The binder covers a patch on a glycoside hydrolase from Desulfobulbales: the exposed face of a helix, the loops nearby, and neighboring strands that carry both charged and nonpolar side chains. The binder itself is a helical miniprotein of 80 residues with a loop for a tail.

Target sequence: MIRVLTLAMLVLAGGCGRQTVEPPTHLLSLGLSQSEVKTRLLSQYVTWQGVPYRNGGQGRRGLDCSAFVQLTYQQKFGLKLPRTTEQQANLGGLITNSGLRPGDLIFFKTGWNDRHIGIYLEKYRFIHVSTTVGVTISKMTDPYWYERYWQARRVFN

Starting binder sequence: QEEKFSPEDIEIIKEIMRKAREETGGSEENKEEFIMAVVAMLIKRFGGNGDDDDFLFRMLRLFRRLIRRLYDDDFFFDDQ

Here is the predicted structure of the unmutated complex.
């Protein structure tokens, strides 16, 4: 029974933004191993694979790249991300290619004002919504994606 | 265009699905846990190091096809 004011002060000292529903730009710890993150991402792939690209879409009839990232983070990690690729590109910390881990956000420049986002899996593979085949896994080492790579961001540890 | 799966592939997935059902204790409330258990078992069994994981992803696609038939379409197309 912690009813003493001094103990309440000590208990409240742990009030960091851990596991918040709306984590805007803060890096959070989820307590998941990389293997657990990969499993959750591949389970998302199983349930969403082939869902078509639809600009502005947010559901099973079609969704765009940033909507899929937003949905996946909410469903698999309990994190609410902003809606657009531009907003997502400012989250967390920048990650070099040698430091990539499952769950990192991977960004590409696909046109003059067009940005694309996916979620890193492993072995330079990422899950995303392709404009031609829908939700799929692609390789960062494919020439198309390699030439268009912009940055990677880590939202949680 | 349509991917074909051998009877042997189908039996592998059915075995893994049976094991995952036992681990997750049910069908309706545990759908996401069941899917995660199957995926974890597939990664453990077929997620080879250093080599191309084409067979793993082929088995993941087979699994998706089977669970569409096992669960109603709303599981995969809830905004239809």
């Amino acid at each position: 029974m912690i009813r003493v004011l001094t103990l309440a002060m000590l208990v409240l000292a742990g009030g960091c933004g851990r596991q918040t529903v709306e984590p805007p730009t803060h890096l959070l710890s989820l307590g998941l191993s990389q293997s657990e993150v990969k499993t959750r991402l591949l389970s998302q792939y199983v349930t969403w694979q082939g869902v078509p690209y639809r600009n502005g879409g947010q559901g099973r009839r079609g969704l765009d790249c940033s909507a899929f990232v937003q949905l996946t983070y909410q469903q698999k990690f309990g994190l609410k991300l902003p809606r657009t690729t531009e907003q997502q590109a400012n989250l967390g910390g920048l990650i070099t290619n040698s430091g990539l881990r499952p769950g990192d956000l991977i960004f590409f420049k696909t046109g003059w004002n067009d940005r694309h986002i996916g979620i890193y899996l492993e072995k330079y593979r990422f899950i995303h919504v392709s404009t031609t085949v829908g939700v799929t896994i692609s390789k960062m080492t494919d020439p198309y994606w390699y030439e268009r790579y912009w940055q990677a961001r880590r939202v949680f540890n | 265009q349509e991917e074909k799966f051998s009877p042997e592939d189908i039996e592998i997935i059915k075995e893994i699905m049976r094991k995952a059902r036992e681990e997750t204790g049910g069908s309706e409330e545990n759908k996401e846990e069941f899917i995660m258990a199957v995926v974890a078992m597939l990664i453990k069994r077929f997620g080879g190091n250093g080599d191309d994981d084409d067979f793993l992803f082929r088995m993941l696609r087979l699994f998706r096809r089977l669970i569409r038939r096992l669960y109603d379409d709303d599981f995969f197309f809830d905004d239809q």

All structures and changes in binding described here come from computation, and no experiment has checked them. Each variant is made from the current lead, initially the starting binder, and its substitutions are kept only if it beats that lead. Substituted residues always belong to the binder.

What happens on changing glutamine 80 to glutamate? Gln80 ends the binder's tail and only grazes the target's Arg61.

Result: Predicted binding is essentially unchanged. Glu80 finds no lasting partner, and the binder's Phe75 loses its contact with the target's Thr47. A negative charge near an arginine might seem attractive, but a chain end is probably too mobile to hold such a pairing.

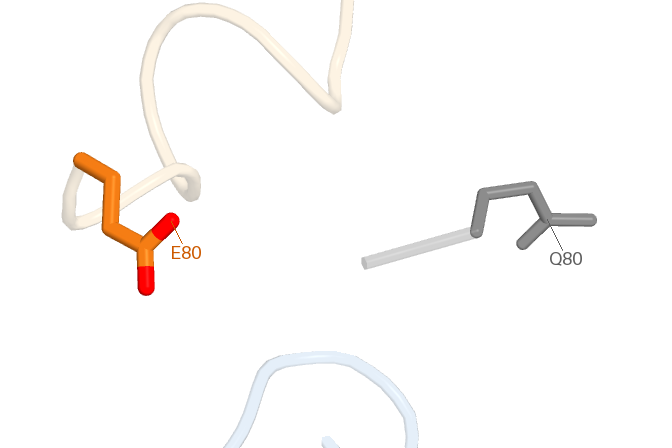
Glutamine 80 to glutamate, with the old side chain in gray and the new in orange; target residues, blue in these close-ups, are too distant to appear here. Only one of the repeated predictions is pictured each time, with dashes for its possible hydrogen bonds; the description keeps to bonds found in a majority of the models.

How does the design respond to leucine 60 to methionine? Leu60, in the third helix, rests against the target's Leu42 and Val46.

Result: The modelled interaction gets much weaker. Met60 keeps both partners and also reaches the target's Tyr45, so the contacts do not explain the drop. Touching more of the target is no guarantee of a better prediction.

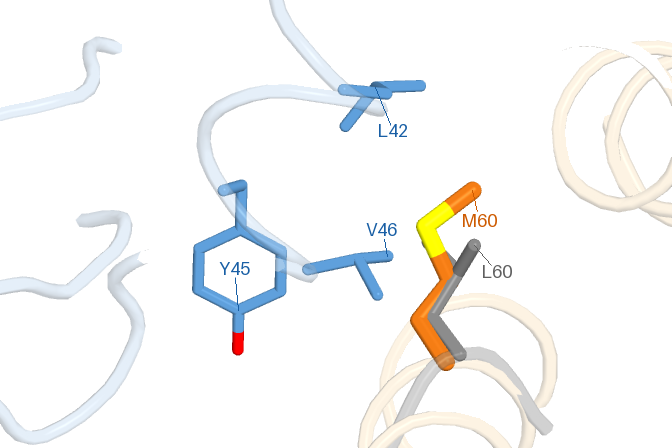
Leucine 60 to methionine, beside target residues Leu42, Tyr45 and Val46.

What comes of combining methionine 36 to lysine, aspartate 52 to serine and arginine 64 to aspartate? Met36, in the second helix, lies against the target's Arg40, while Asp52 sits in a loop with no regular partner. Arg64, in the third helix, packs against the target's Val46 and Gln49 and hydrogen bonds to their backbone.

Result: This variant is far less likely to bind, by the model, which cannot place it on the target with confidence. Aspartate is too short to stand in for arginine and cannot donate its hydrogen bonds, and Lys36 could be repelled by the target's Arg40. Either may contribute, but the substitutions cannot be judged separately.

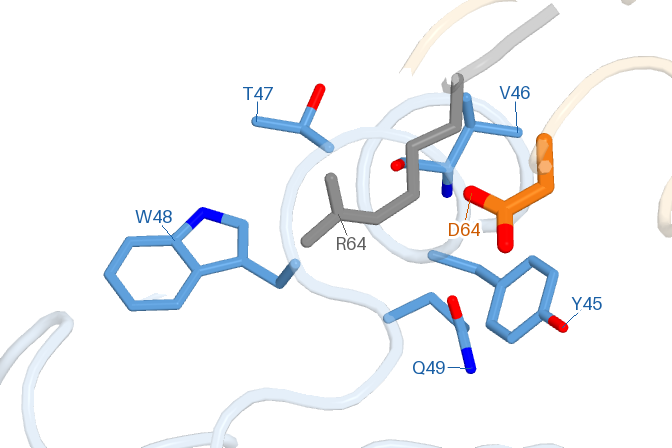
Arginine 64 to aspartate, with the target stretch from Tyr45 to Gln49.

What is the effect of isoleucine 43 to proline? Ile43 belongs to the second helix and nestles against the target's Lys38, Thr39 and Leu42.

Result: The variant is a much poorer predicted binder, and no reliable bound arrangement emerges. Proline lacks the backbone hydrogen that a helix needs, so it probably distorts this helix as well as removing a sizeable nonpolar side chain from the interface.

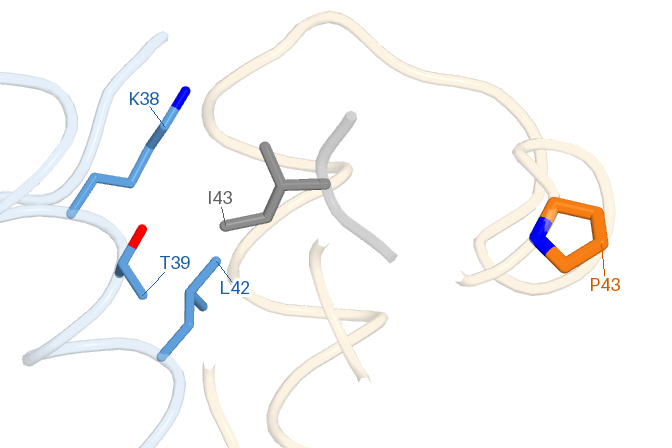
Isoleucine 43 to proline, overlaid on the earlier design's pose near target residues Lys38, Thr39 and Leu42.

How do valine 39 to isoleucine, arginine 64 to lysine and aspartate 79 to asparagine fare together? Val39, in the second helix, meets the target's Thr39, Leu42 and Ser43. Arg64 holds the target backbone at Val46 and Gln49. Asp79, in the tail, lies along the target's Gly59, Arg60 and Arg61, hydrogen bonding to the backbone of Arg60.

Result: The combination underperforms badly in silico. Ile39 keeps the old contacts and adds the target's Val46, while Asn79 lets go of the target. Lys64 still lies against Val46 and Gln49, but the backbone hydrogen bonds are gone. Their loss is a plausible cause, since lysine has arginine's charge without its broad array of donors, though crowding by the larger Ile39 is also possible.

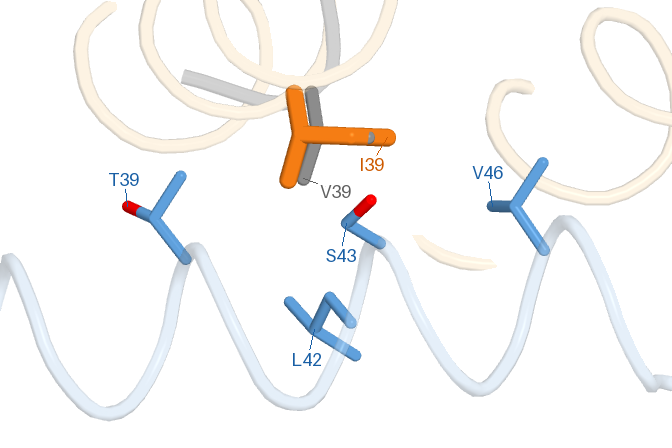
Valine 39 to isoleucine, among target residues Thr39, Leu42, Ser43 and Val46.

What follows from methionine 36 to threonine? The long, flexible Met36 leans on the target's Arg40.

Result: By the score, the variant is level with the current lead. The shorter Thr36 only brushes the target's Thr39 and Ser43, which suggests that the contact with Arg40 contributes little.

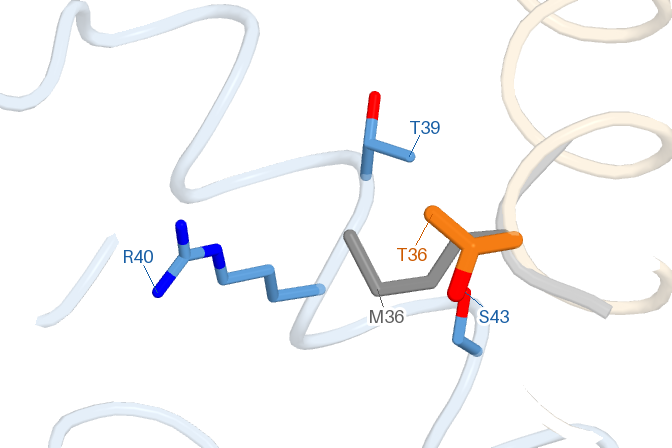
Methionine 36 to threonine, near target residues Thr39, Arg40 and Ser43.

What about isoleucine 35 to valine, phenylalanine 75 to tryptophan and phenylalanine 77 to tryptophan? Ile35, in the second helix, touches the target's Ser43 and Thr47. In the tail, Phe75 rests on Thr47 and makes a backbone hydrogen bond to the target's Arg60, and Phe77 lies against that same arginine.

Result: The modelled interaction is about as strong as before. Val35 retains only Ser43, Trp75 keeps Thr47 without the hydrogen bond, and Trp77 moves to the target's Val51. The binder's Phe76 also leaves Thr47. The tail seems able to accommodate larger rings by rearranging, with no net gain.

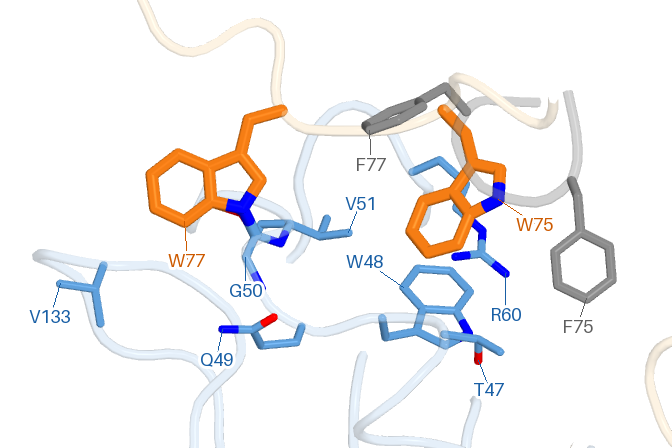
Phenylalanine 75 and phenylalanine 77 each changed to tryptophan, with the old binder overlaid on the new pose near target residues including Thr47, Val51 and Arg60.

Where do methionine 36 to glutamine, leucine 60 to methionine and glutamine 80 to serine take the design? In the current lead, Met36 contacts the target's Arg40, Leu60 sits on its Leu42 and Val46, and Gln80 skims its Arg61.

Result: This variant performs on a par with the current lead in silico. Gln36 lightly touches the target's Thr39, Arg40, Ser43 and Lys76, Ser80 stays free, and Met60 has the same partners as leucine. Since Met60 alone is very costly in the model, its effect apparently depends on the surrounding sequence, for reasons the contacts leave unclear.

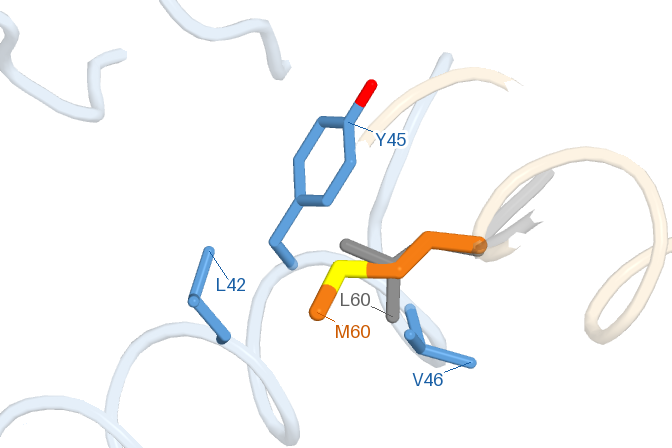
Leucine 60 to methionine in the combined variant, with target residues Leu42, Tyr45 and Val46.

What happens when glutamate 32 to glycine accompanies arginine 64 to lysine and phenylalanine 75 to leucine? Glu32, in the second helix, makes glancing contact with the target's Lys76. Arg64 bonds to the target backbone at Val46 and Gln49, and Phe75 engages the target's Thr47 and Arg60.

Result: The variant is greatly inferior by the score, and its position on the target is uncertain. Glycine may loosen the second helix. Replacement of Arg64 is also a recurring feature of large predicted losses, which points to its importance without isolating it.

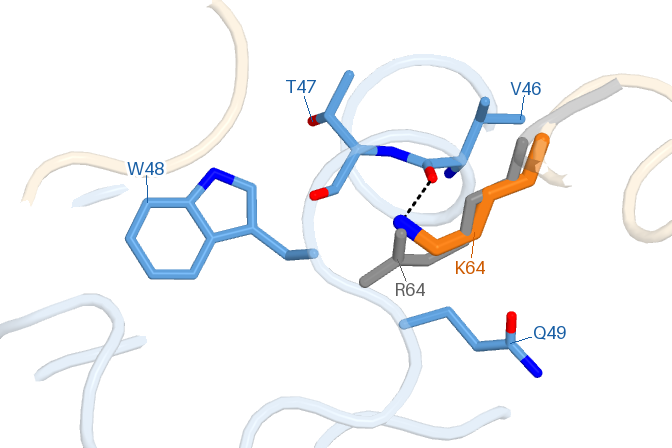
Arginine 64 to lysine, with target residues Val46, Thr47, Trp48 and Gln49.

What does arginine 61 to serine do? The binder's Arg61, in the third helix, lies against the target's Gln49.

Result: The model finds this variant about as likely to bind as the current lead. Ser61 has no consistent partner, and the binder's Ile35 and Phe75 both come away from the target's Thr47. None of these contacts appears essential, so an arginine's presence at the interface does not by itself make it an anchor.

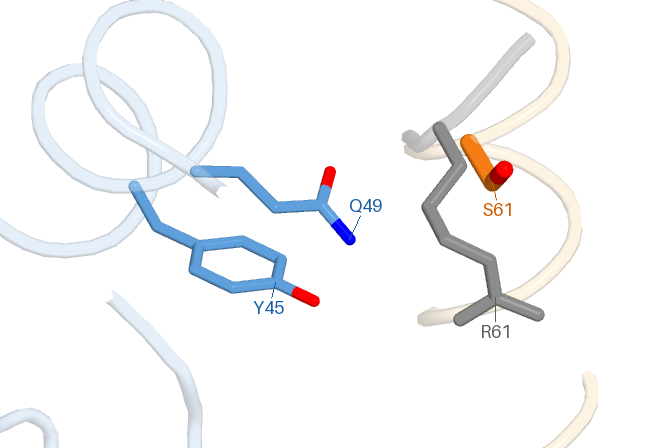
Arginine 61 to serine, near target residues Tyr45 and Gln49.

How does the binder take aspartate 53 to valine, phenylalanine 63 to glutamine and phenylalanine 77 to alanine? Asp53, in the third helix, forms salt bridges with the target's Lys123 and Arg125 but sits close to the like-charged Glu122. Further along that helix, Phe63 covers the target's Val46, and in the tail Phe77 rests on its Arg60.

Result: A far poorer predicted binder emerges, and it docks differently. Val53 now meets the target's Leu100 and Tyr149, Gln63 just reaches its Tyr146, and Ala77 is out of contact. Removing the salt bridges and both aromatic rings at once probably leaves too little to hold the original arrangement.

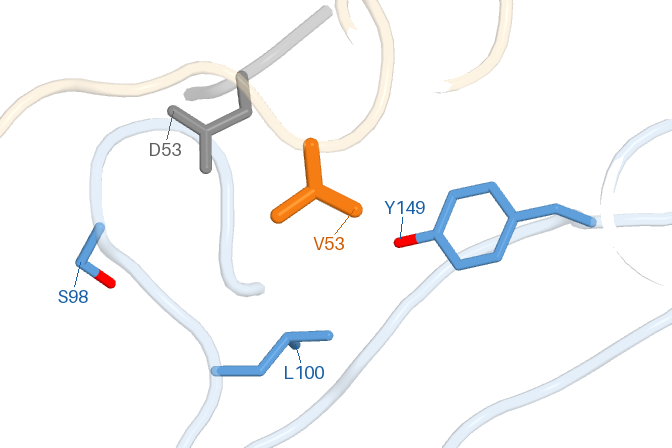
Aspartate 53 to valine, with the old binder overlaid on the new pose beside target residues Ser98, Leu100 and Tyr149.

What is the outcome of phenylalanine 75 to glutamate? Phe75 sets its ring on the target's Thr47 and its backbone against the target's Arg60.

Result: Predicted binding hardly moves. Glu75 no longer holds on to the target, but the binder's Phe77 takes up contact with Thr47. With several phenylalanines in a row, the tail can apparently let one cover for another.

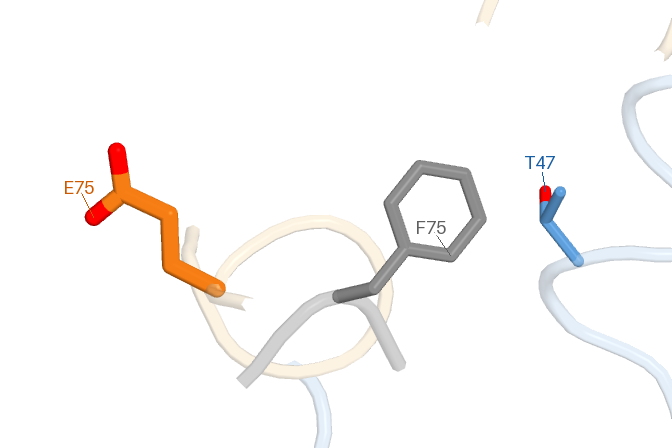
Phenylalanine 75 to glutamate, next to target residue Thr47.

What do proline 7 to aspartate, phenylalanine 57 to leucine and aspartate 79 to asparagine do as a group? Pro7 is in the first helix, clear of the target. Phe57, in the third helix, lies on the target's Arg125 and Ile137, and Asp79 runs along the target loop from Gly59 to Arg61.

Result: The variant outperforms the current lead in silico and replaces it, so all three substitutions carry forward. Asp7 stays off the target, Leu57 keeps only Ile137, and Asn79 just grazes the target's Arg61. The binder's Phe75 also leaves Thr47. Leucine may fit beside the strands more easily than a rigid ring, but the thinner contacts do not account for the gain, and no single substitution can be credited.

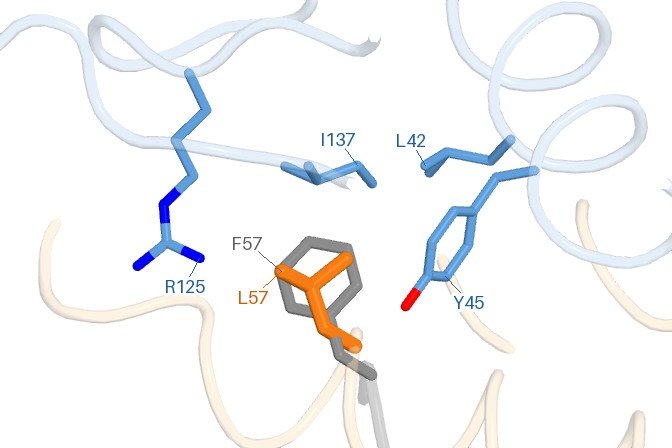
Phenylalanine 57 to leucine, among target residues Leu42, Tyr45, Arg125 and Ile137.

What changes with aspartate 53 to tyrosine? In the current lead, Asp53 lies against the target's Lys123 and forms a salt bridge with it.

Result: The modelled interaction gets stronger, and this variant becomes the current lead. Tyr53 spreads across the target's Glu122, Lys123 and Arg125. The binder's Asp54 gains a salt bridge with the target's Lys139 and Phe76 gains contact with Val46, while Ile35 leaves Thr47. A neutral ring probably suits this patch of mixed charge because it can rest on the hydrocarbon stems of long side chains without repelling Glu122.

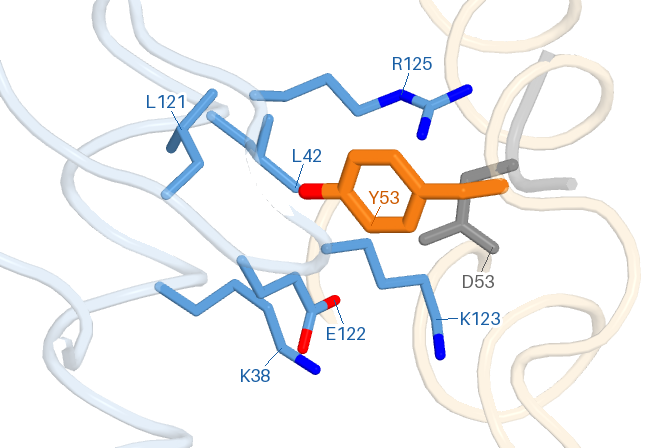
Aspartate 53 to tyrosine, with target residues including Glu122, Lys123 and Arg125.

How does the design fare with glutamate 22 to alanine, glutamate 32 to aspartate and phenylalanine 76 to leucine? Glu22, in the first helix, has no regular target partner. Glu32 now forms a salt bridge with the target's Lys76, and Phe76, in the tail, covers its Val46 and Thr47.

Result: The variant is neither superior nor inferior by the score. Ala22 remains out of contact, the shorter Asp32 loses the salt bridge, and Leu76 keeps only Thr47. The lost contacts seem to matter little, unless the helix-friendly alanine offsets them.

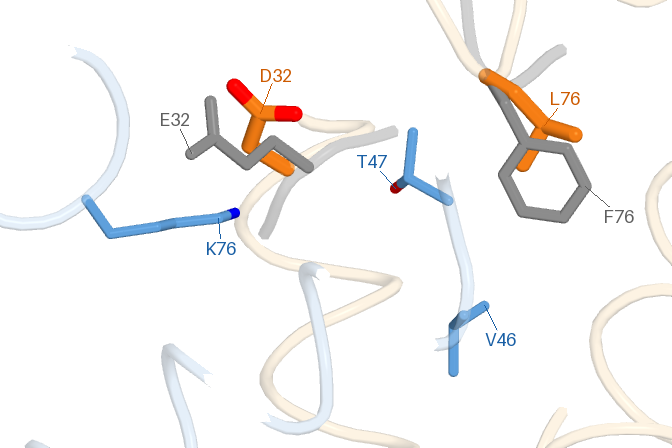
Phenylalanine 76 to leucine and glutamate 32 to aspartate, with target residues Val46, Thr47 and Lys76.

What does methionine 36 to threonine do in the current lead? Here Met36 reaches across the target's Thr39, Arg40 and Ser43.

Result: The two designs are comparable predicted binders. Thr36 has only light contact with Thr39 and Ser43, while the binder's Ile35 picks up the target's Val46. Even where methionine is more fully engaged, its length appears unnecessary.

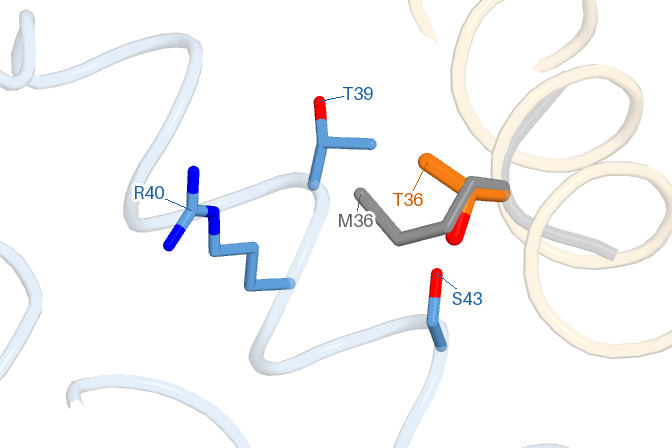
Methionine 36 to threonine in the Tyr53 design, near target residues Thr39, Arg40 and Ser43.

What comes of alanine 40 to arginine? Ala40, in the second helix, is only just within reach of the target's Thr39.

Result: The likelihood of binding stays much the same, by the model. The new arginine brushes the target's Glu36 and Thr39 without forming a salt bridge. The binder's Met36 loses the target's Ser43, and Phe76 loses Val46. This position probably lies at the rim, with room for a long side chain but little for it to grip.

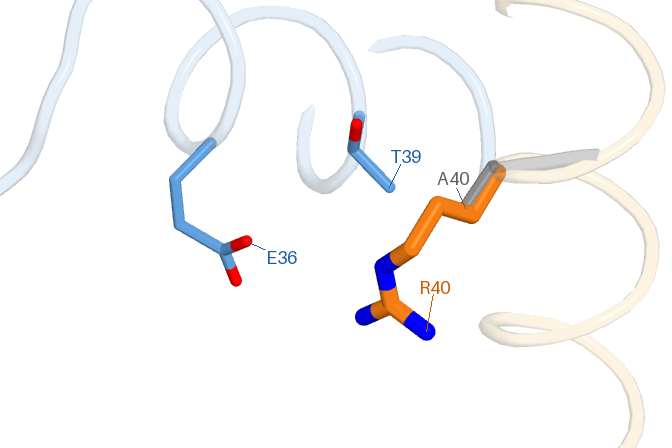
Alanine 40 to arginine, near target residues Glu36 and Thr39.

The best design overall carries proline 7 to aspartate, aspartate 53 to tyrosine, phenylalanine 57 to leucine and aspartate 79 to asparagine. It is a far better predicted binder than the starting design, and its interface is modelled with confidence.

Final binder sequence: QEEKFSDEDIEIIKEIMRKAREETGGSEENKEEFIMAVVAMLIKRFGGNGDDYDFLLRMLRLFRRLIRRLYDDDFFFDNQ

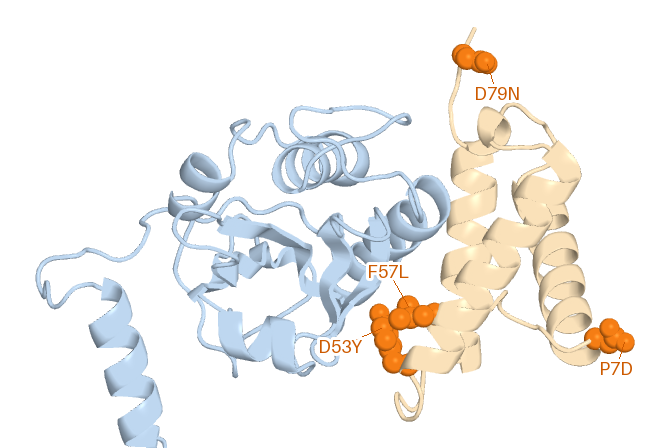
The final complex, with the target in pale blue, the binder in pale orange and the side chains that differ from the start as orange spheres.

On this target, the predictions favor nonpolar side chains from unbroken helices covering the area around its Leu42 and Val46. The binder's Val39, Ile43, Leu60 and Phe63 fill that role. Arginine looks best at binder position 64, where it hydrogen bonds to the target backbone at Val46, Thr47 and Gln49, although it is never changed alone. Beside the strands, the model prefers tyrosine to aspartate at position 53, over the target's Glu122, Lys123 and Arg125. In that arrangement the binder's Asp54 pairs with Arg125 and Lys139, and Leu57 rests on Ile137.

Binder positions 36, 40, 61, 75 and 80 each accept a single substitution with little predicted effect, and the tail's aromatic contacts appear adaptable. The predictions argue against proline at position 43, methionine on its own at position 60, combinations that replace Arg64, and stripping away the aromatic and charged contacts at positions 53, 63 and 77 together.